# Antibody variants against UPF0235 protein CMN55_05465

The target was UPF0235 protein CMN55_05465 from Sneathiella: MTLPVRRGAAGAFLDIRLTPGAAQNRIEEIFMDGDGRVRLKVKVTAIPEKGKANEALVKLLAKSLKCGKGRIEVAAGKLDRNKTVLVLGDPAETEIDIKKWLETV

The starting antibody Fv, numbered sequentially along each chain: VH: QVQLLESGGGLVQPGRSLRLSCAASGFTLDDYNMHWVRQPPGKGLEWVSGSFSGSDFAVYADSVKGRFTISRDSAKNSLHLQMNSLRVEDTALYYCAKVGTDTDEPGSGITAFGIWGQGTMVTVSS VL: AIRMTQSPSSLSASVGDRVTITCRASQSISESLNWYQQKPGKAPNLLIYAASDRPSGVPSRFSGSGSGTDFTLTISSLQPEDFATYYCQQSWDYPRTFGGGTKVEIK

Co-folded model of the target and the binder:
């Protein structure tokens, strides 16, 4: 199965399915959604208001990746549960690091 | 009060160097992604370089790669742009910009340039 | 690099008019499109981010719409202080790129 990560010019893109208003903050499994795209399922307790869910997503990813929050940009999907984030860094190293990280979640 | 103040611009001959500074006040510069954007006189905006919170990785426009270096000075709460081998086409007003809005928290995921300085003018001329 | 094509390059309108400025990206950028206002002799100000979100302090007469490749900034009732140049900018990928600008002149 392909991984939900691809190299960008300034890091690596990561495709996410975000569920806001969940019982707990969790990074869950990789899955293929109905459009054939592979995504990492993520749950946050924050409600889907005024960017709060996105802030919670960034915080949760940064903690799990053990990086500064400034390295994580929400590139697409501001109001959509299907999100694309850009994890900033050396493109080749960051892609490898995310692929390794995905094995641990 | 969140403010950015650029300095270090001036008139220089082609092939020379300048170092721009951007002093940040009202926020901790290291908590935010920071960029340089330039505007040639009478022309539009052009992105120059970006520096990312918690990372040594930096990105550059193709027109400046190998000549310009972005850096931070945490002790002075300042962003810098070292500009070497200057060319006439580098003539522009140089802005420092903070990613986010004027009210966001670090880690908001916002990618827009919400706070800008007034700019410092660089003129490269024989 | 992602090319941003902005139109028109300039326009003249009367106070109270509805003004529409368009921006087209050379590839899909989802909602990662920002608008800036720049008045003569001043730094740009963020007007709209993420295609349609208004930062605190931006008047409600400014609205943004669109996704993918086609985006619109609308000023619902032009005011004298809206005389400025407007820029779109994509924040999907690097390098960040701006549209060529739209100069709005008040008749």
């Amino acid at each position: 199965m392909t991984l939900p990560v691809r190299r960008g010019a300034a890091g690596a893109f990561l495709d996410i399915r975000l569920t806001p208003g969940a019982a707990q903050n969790r990074i869950e499994e990789i899955f293929m959604d109905g459009d054939g795209r592979v995504r990492l399922k993520v749950k946050v307790t924050a409600i889907p208001e005024k960017g709060k869910a996105n802030e919670a997503l960034v915080k949760l990813l940064a903690k799990s990746l053990k990086c500064g929050k400034g390295r994580i940009e929400v590139a697409a999907g501001k109001l959509d549960r299907n999100k694309t984030v850009l994890v900033l860094g050396d493109p080749a190293e960051t892609e490898i690091d995310i692929k390794k990280w995905l094995e641990t979640v | 009060q969140v403010q950015l103040l650029e300095s270090g611009g001036g008139l220089v001959q082609p092939g020379r160097s300048l170092r721009l500074s951007c002093a940040a006040s009202g926020f901790t510069l290291d908590d935010y992604n920071m960029h340089w954007v330039r505007q040639p006189p009478g022309k539009g905006l052009e992105w120059v370089s970006g520096s990312f919170s918690g990372s040594d990785f930096a990105v550059y426009a193709d027109s400046v790669k190998g000549r310009f270096t972005i850096s931070r000075d945490s002790a002075k709460n300042s962003l810098h742009l070292q500009m070497n081998s200057l060319r006439v086409e580098d003539t522009a007003l140089y802005y420092c910009a903070k990613v986010g809005t004027d009210t966001d928290e670090p880690g908001s995921g916002i990618t827009a340039f919400g706070i800008w300085g007034q700019g410092t003018m660089v003129t490269v001329s024989s | 690099a992602i090319r941003m094509t902005q139109s028109p390059s300039s326009l003249s309108a009367s106070v109270g008019d509805r003004v529409t400025i368009t921006c087209r990206a050379s590839q899909s950028i989802s909602e990662s499109l920002n608008w800036y206002q720049q008045k003569p002799g001043k730094a740009p100000n963020l007007l709209i981010y993420a295609a349609s979100d208004r930062p605190s302090g931006v008047p409600s007469r400014f609205s943004g719409s669109g996704s993918g490749t086609d985006f619109t900034l609308t000023i619902s009732s032009l005011q004298p202080e809206d005389f400025a140049t407007y820029y779109c900018q994509q924040s999907w990928d690097y390098p960040r790129t701006f549209g060529g600008g739209t100069k709005v002149e008040i008749k």

All structures and effects on binding were computed, not measured, and reflect how a structure prediction model judged each interface.

## Variant 1: light Y to Q at position 94

In the starting design, the first reference, light Y94 in CDR-L3 lay against target A10, L86 and L88 and hydrogen-bonded to target E73. Changing it to Q was expected to reduce affinity greatly, and the mutation was dropped.

The model could no longer place the antibody with confidence. Glutamine can form hydrogen bonds, but it probably could not replace a broad ring covering hydrophobic side chains.

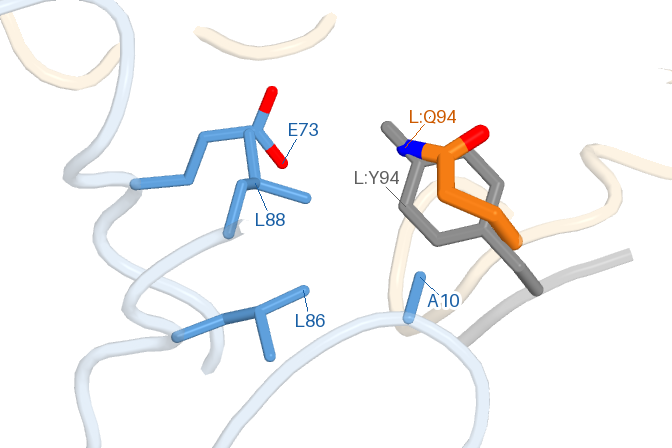
Light Y to Q at position 94 with target A10, E73, L86 and L88, showing the old side chain in gray, the new one in orange and the target in blue. Here and below, any dashes link polar atoms that lie close in one sampled model; some don't hold up in repeat predictions, and the text doesn't count them.

## Variant 2: heavy G to D at position 107

Heavy G107 in CDR-H3 only grazed target E55, V58 and K69. With D here, predicted affinity was essentially unchanged, so the reference stayed.

The aspartate formed a salt bridge with target K69. Elsewhere, hydrogen bonds appeared at heavy S53 and light D93, while heavy N33, heavy F57 and light S30 lost some packing. These shifts may have cancelled out.

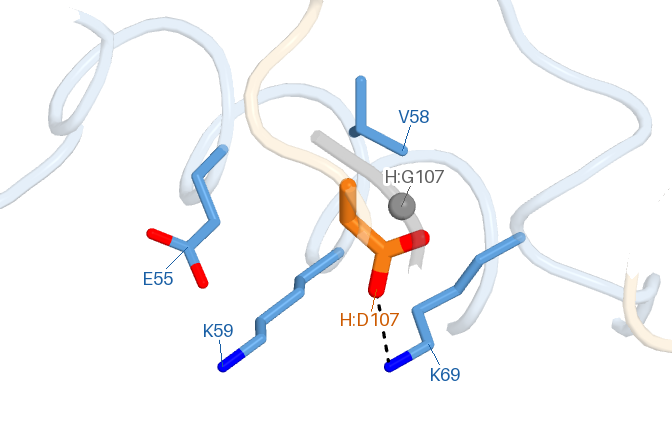
Heavy G to D at position 107 with target E55, V58, K59 and K69.

## Variant 3: light E to Y at position 31

Light E31 in CDR-L1 hydrogen-bonded to the backbone of target G77. Tyrosine was expected to leave affinity about the same and was not kept.

The ring rested against target K78, but the hydrogen bond disappeared, apparently an even trade.

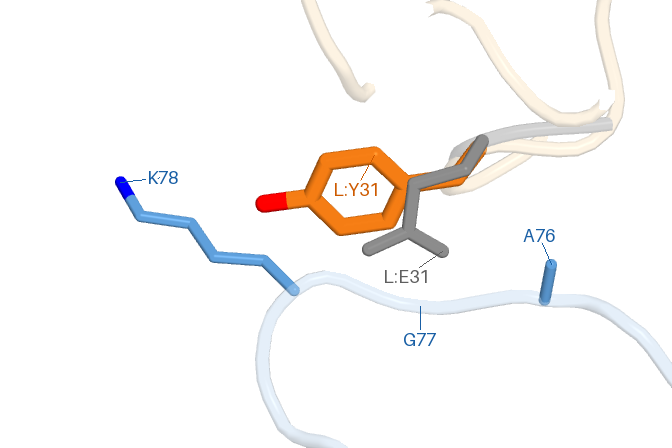
Light E to Y at position 31 with target A76, G77 and K78.

## Variant 4: heavy F to Y at position 57 and light S to N at position 32

Heavy F57 in CDR-H2 covered target A10, G89, D90 and P91, while light S32 in CDR-L1 hydrogen-bonded to the backbone of target A75. The pair made little difference to expected affinity, and neither was retained.

Heavy Y57 kept the same neighbors. Light N32 bonded to the backbones of target V74 and A75 and leaned on A75, but light E31 lost its bond to target G77, perhaps offsetting the gain.

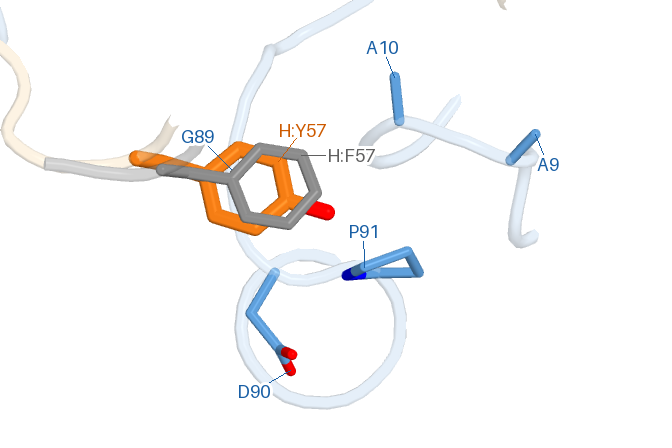
Heavy F to Y at position 57 with target A9, A10, G89, D90 and P91.

## Variant 5: heavy N to D at position 33 and heavy G to S at position 109

Heavy N33 in CDR-H1 touched target G70 and hydrogen-bonded to its backbone. Heavy G109 in CDR-H3 made a backbone-to-backbone hydrogen bond with target V74. Together, the mutations were expected to reduce affinity, and both were discarded.

Both hydrogen bonds vanished, along with contacts at heavy F57, heavy T111 and light S52. Heavy D33 sat near target E73, where like charges could repel. Heavy S109 merely brushed target N54 and E55, and its side chain may have hindered close backbone pairing. Either mutation could have been responsible.

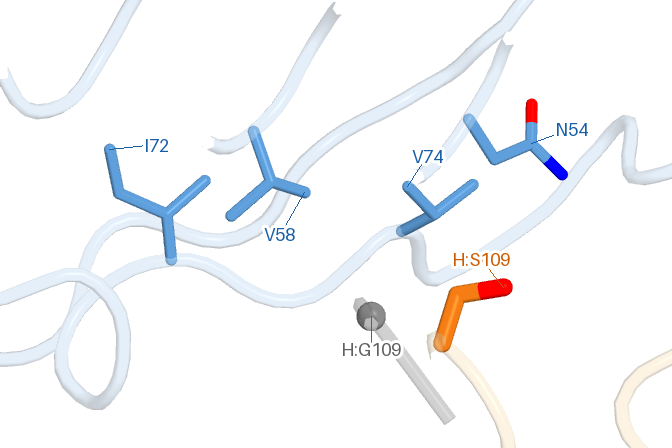
Heavy G to S at position 109 with target N54, V58, I72 and V74.

## Variant 6: heavy F to Y at position 52 and heavy S to P at position 53

In CDR-H2, heavy F52 rested on target L88, and heavy S53 had only slight contact with target G70 and R71. Predicted affinity fell with this pair, leaving the reference in place.

Heavy Y52 still met target L88, and heavy P53 pressed against target G70, so the contacts did not explain the decline. A poorly accommodated hydroxyl or a loop constrained by proline could have contributed.

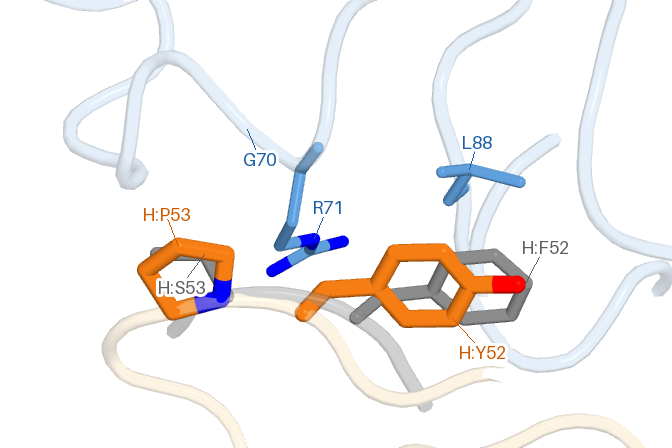
Heavy F to Y at position 52 and S to P at position 53 with target G70, R71 and L88.

## Variant 7: light S to N at position 30

Light S30 in CDR-L1 lay against target A76. Asparagine had no clear effect on predicted affinity and was set aside.

The contact with target A76 persisted. Light E31 and heavy S53 gained contacts, while heavy F57 lost target D90. Either small polar residue seemed adequate here.

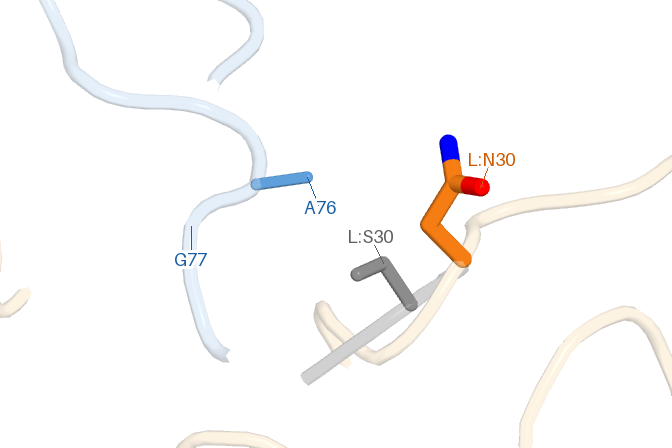
Light S to N at position 30 with target A76 and G77.

## Variant 8: light W to L at position 92

Light W92 in CDR-L3 contacted target A75, A76 and T84. Leucine was expected to enhance affinity, and this variant became the reference.

Light L92 kept target A75 and A76 but lost T84, and light S52 lost its hydrogen bond to target K78. The contacts alone did not account for the gain, though a smaller hydrophobic side chain may have fitted more easily against the two alanines.

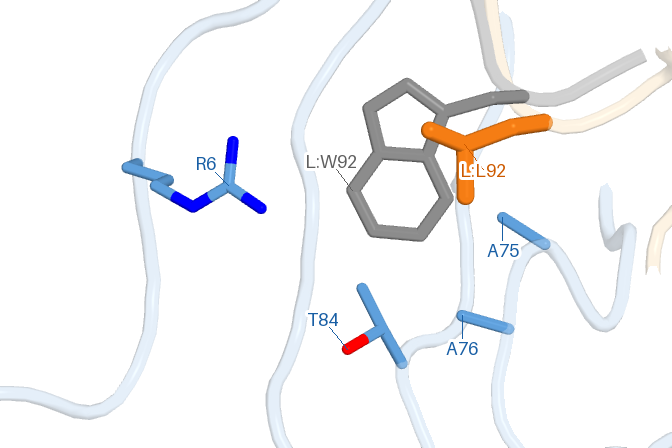
Light W to L at position 92 with target R6, A75, A76 and T84.

## Variant 9: heavy G to S at position 107

Heavy G107 still only skimmed target E55, V58 and K69. Affinity was expected to hold steady with serine, so glycine remained.

The serine reached target K59 and K69. As with aspartate, added contact brought no evident benefit, suggesting that this position was peripheral.

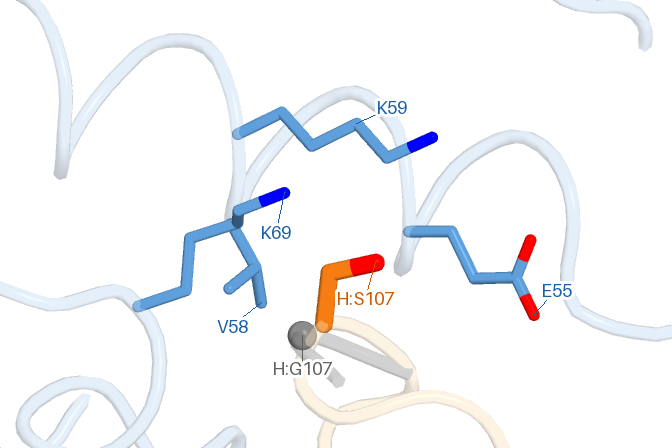
Heavy G to S at position 107 with target E55, V58, K59 and K69.

## Variant 10: light R to K at position 96

Light R96 in CDR-L3 formed a salt bridge with target E73. The change to K was expected to enhance affinity and joined light L92 in the new reference.

The salt bridge survived, and light S30 lost contact with target A76. No new contact explained the improvement. Lysine's more compact charged group may have suited a glutamate also approached by light Y94 and heavy T111.

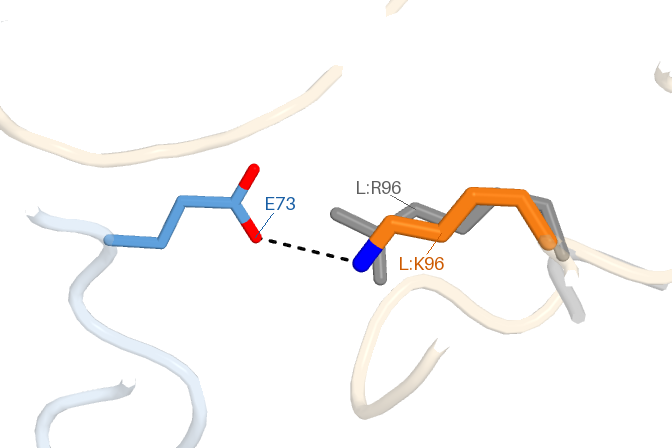
Light R to K at position 96 with target E73.

## Variant 11: light K to D at position 96

Light K96 now supplied the positive partner for target E73. Aspartate was expected to reduce affinity sharply, and lysine was retained.

Light D96 had no consistent contact with the target. New contacts from light L92 to target F13 and from light D93 to target A9 did not compensate. The likely cause was a lost salt bridge, possibly compounded by repulsion from target E73.

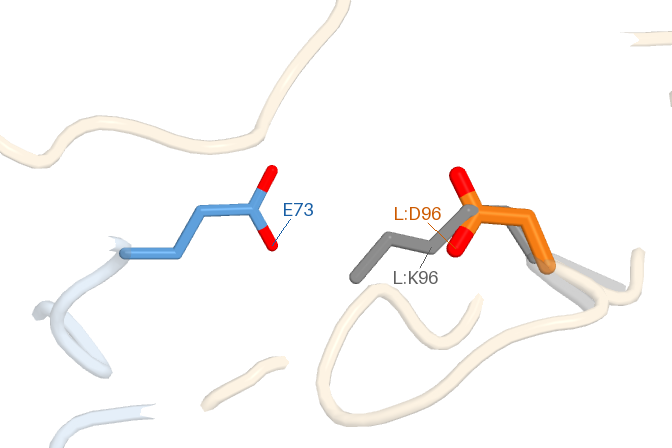
Light K to D at position 96 with target E73.

## Variant 12: heavy F to M at position 57 and heavy T to S at position 111

In this reference, heavy F57 lay over target L88 and G89, and heavy T111 in CDR-H3 hydrogen-bonded to target E73. The combination lowered expected affinity and was not carried forward.

Heavy M57 kept both neighbors, while heavy S111 touched target E73 without the hydrogen bond. Losing that bond, or exchanging a rigid ring for a flexible chain, might have mattered, but the effects could not be separated.

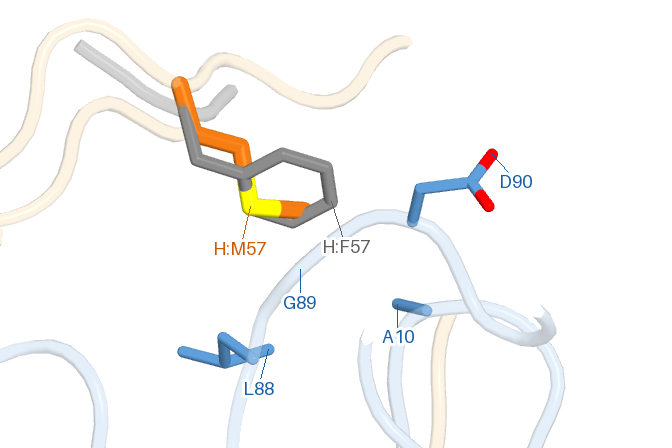
Heavy F to M at position 57 with target A10, L88, G89 and D90.

## Variant 13: heavy S to A at position 53 and light E to D at position 31

Heavy S53 lightly brushed target G68, G70 and R71, while light E31 now hydrogen-bonded to the backbones of target G77 and K78. This pair was expected to enhance affinity, and both mutations entered the reference.

The contacts were unchanged and offered no explanation. A shorter acid might hold the same bonds with less loss of flexibility, and alanine removes a hydroxyl that had no bond to the target, but neither mutation was tested alone.

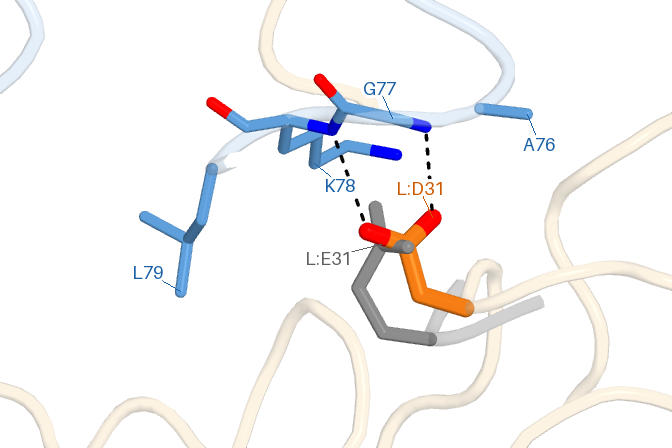
Light E to D at position 31 with target A76, G77, K78 and L79.

## Variant 14: light S to K at position 52

Light S52 in CDR-L2 had only marginal contact with target L79. Lysine left predicted affinity much as it was and was not adopted.

It found no lasting partner on the target and probably faced solvent.

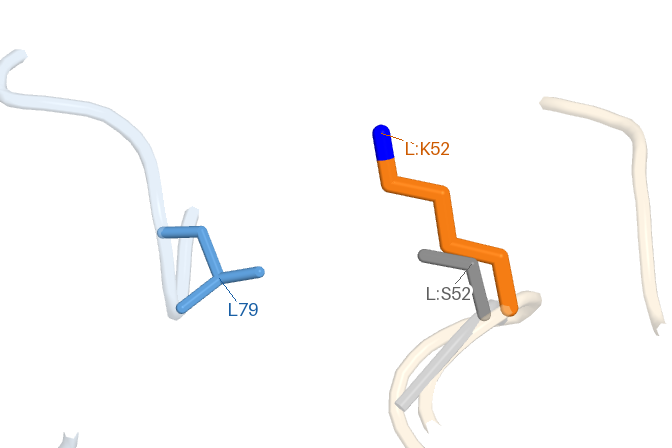
Light S to K at position 52 with target L79.

## Variant 15: heavy F to N at position 52

Heavy F52 still rested on target L88. Replacing it with N was expected to reduce affinity, so the reference stood.

Heavy N52 hydrogen-bonded to target E73 and the backbone of target G70, and heavy S108 gained a bond to target N54. However, position 52 no longer covered target L88, heavy N33 lost target G70, and heavy S55 lost target R71. The new polar contacts apparently could not repay these losses.

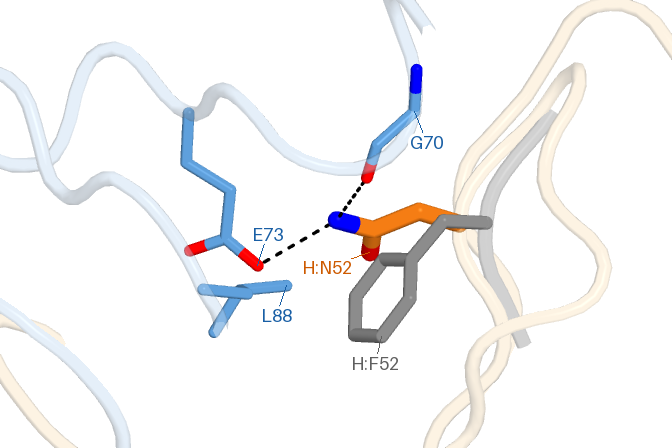
Heavy F to N at position 52 with target G70, E73 and L88, the old binder laid onto the new pose.

## The final design

Variant 13 was the best overall. It combined light W to L at position 92, light R to K at position 96, light E to D at position 31 and heavy S to A at position 53. Its interface was confidently modelled, and it was expected to enhance affinity greatly over the start.

Its sequence: VH: QVQLLESGGGLVQPGRSLRLSCAASGFTLDDYNMHWVRQPPGKGLEWVSGSFAGSDFAVYADSVKGRFTISRDSAKNSLHLQMNSLRVEDTALYYCAKVGTDTDEPGSGITAFGIWGQGTMVTVSS VL: AIRMTQSPSSLSASVGDRVTITCRASQSISDSLNWYQQKPGKAPNLLIYAASDRPSGVPSRFSGSGSGTDFTLTISSLQPEDFATYYCQQSLDYPKTFGGGTKVEIK

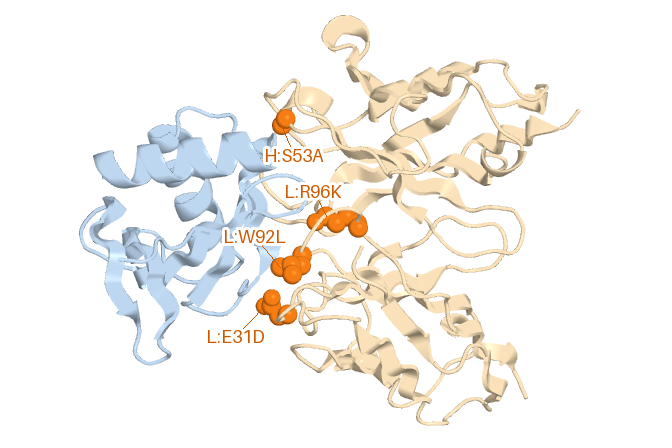
The whole final complex, with the target pale blue, the binder pale orange and side chains that differ from the start as orange spheres.

## What this target wants from a binder

The predictions favored an interface built around target E73 and the neighboring hydrophobic patch of L86 and L88. Light 96 needed a positive charge, preferably lysine. Light 94 favored tyrosine, which served both the glutamate and the patch, and heavy 52 favored phenylalanine against target L88. Beside target A75 and A76, light 92 preferred leucine to tryptophan.

Hydrogen bonds to the target backbone completed the modelled interface: heavy N33 to G70, heavy G109 to V74, light S32 to A75, and light D31 to G77 and K78. Paired mutations gave only tentative support for keeping heavy N33, G109, T111, an aromatic at heavy 57 and a small residue other than proline at heavy 53. Heavy 107 and light 30 and 52 tolerated the substitutions tried.

The predictions argued against acidic residues near target E73 and against polar amides in place of the rings covering target L88. They favored modest changes that preserved the central chemistry over extra contacts at the edges.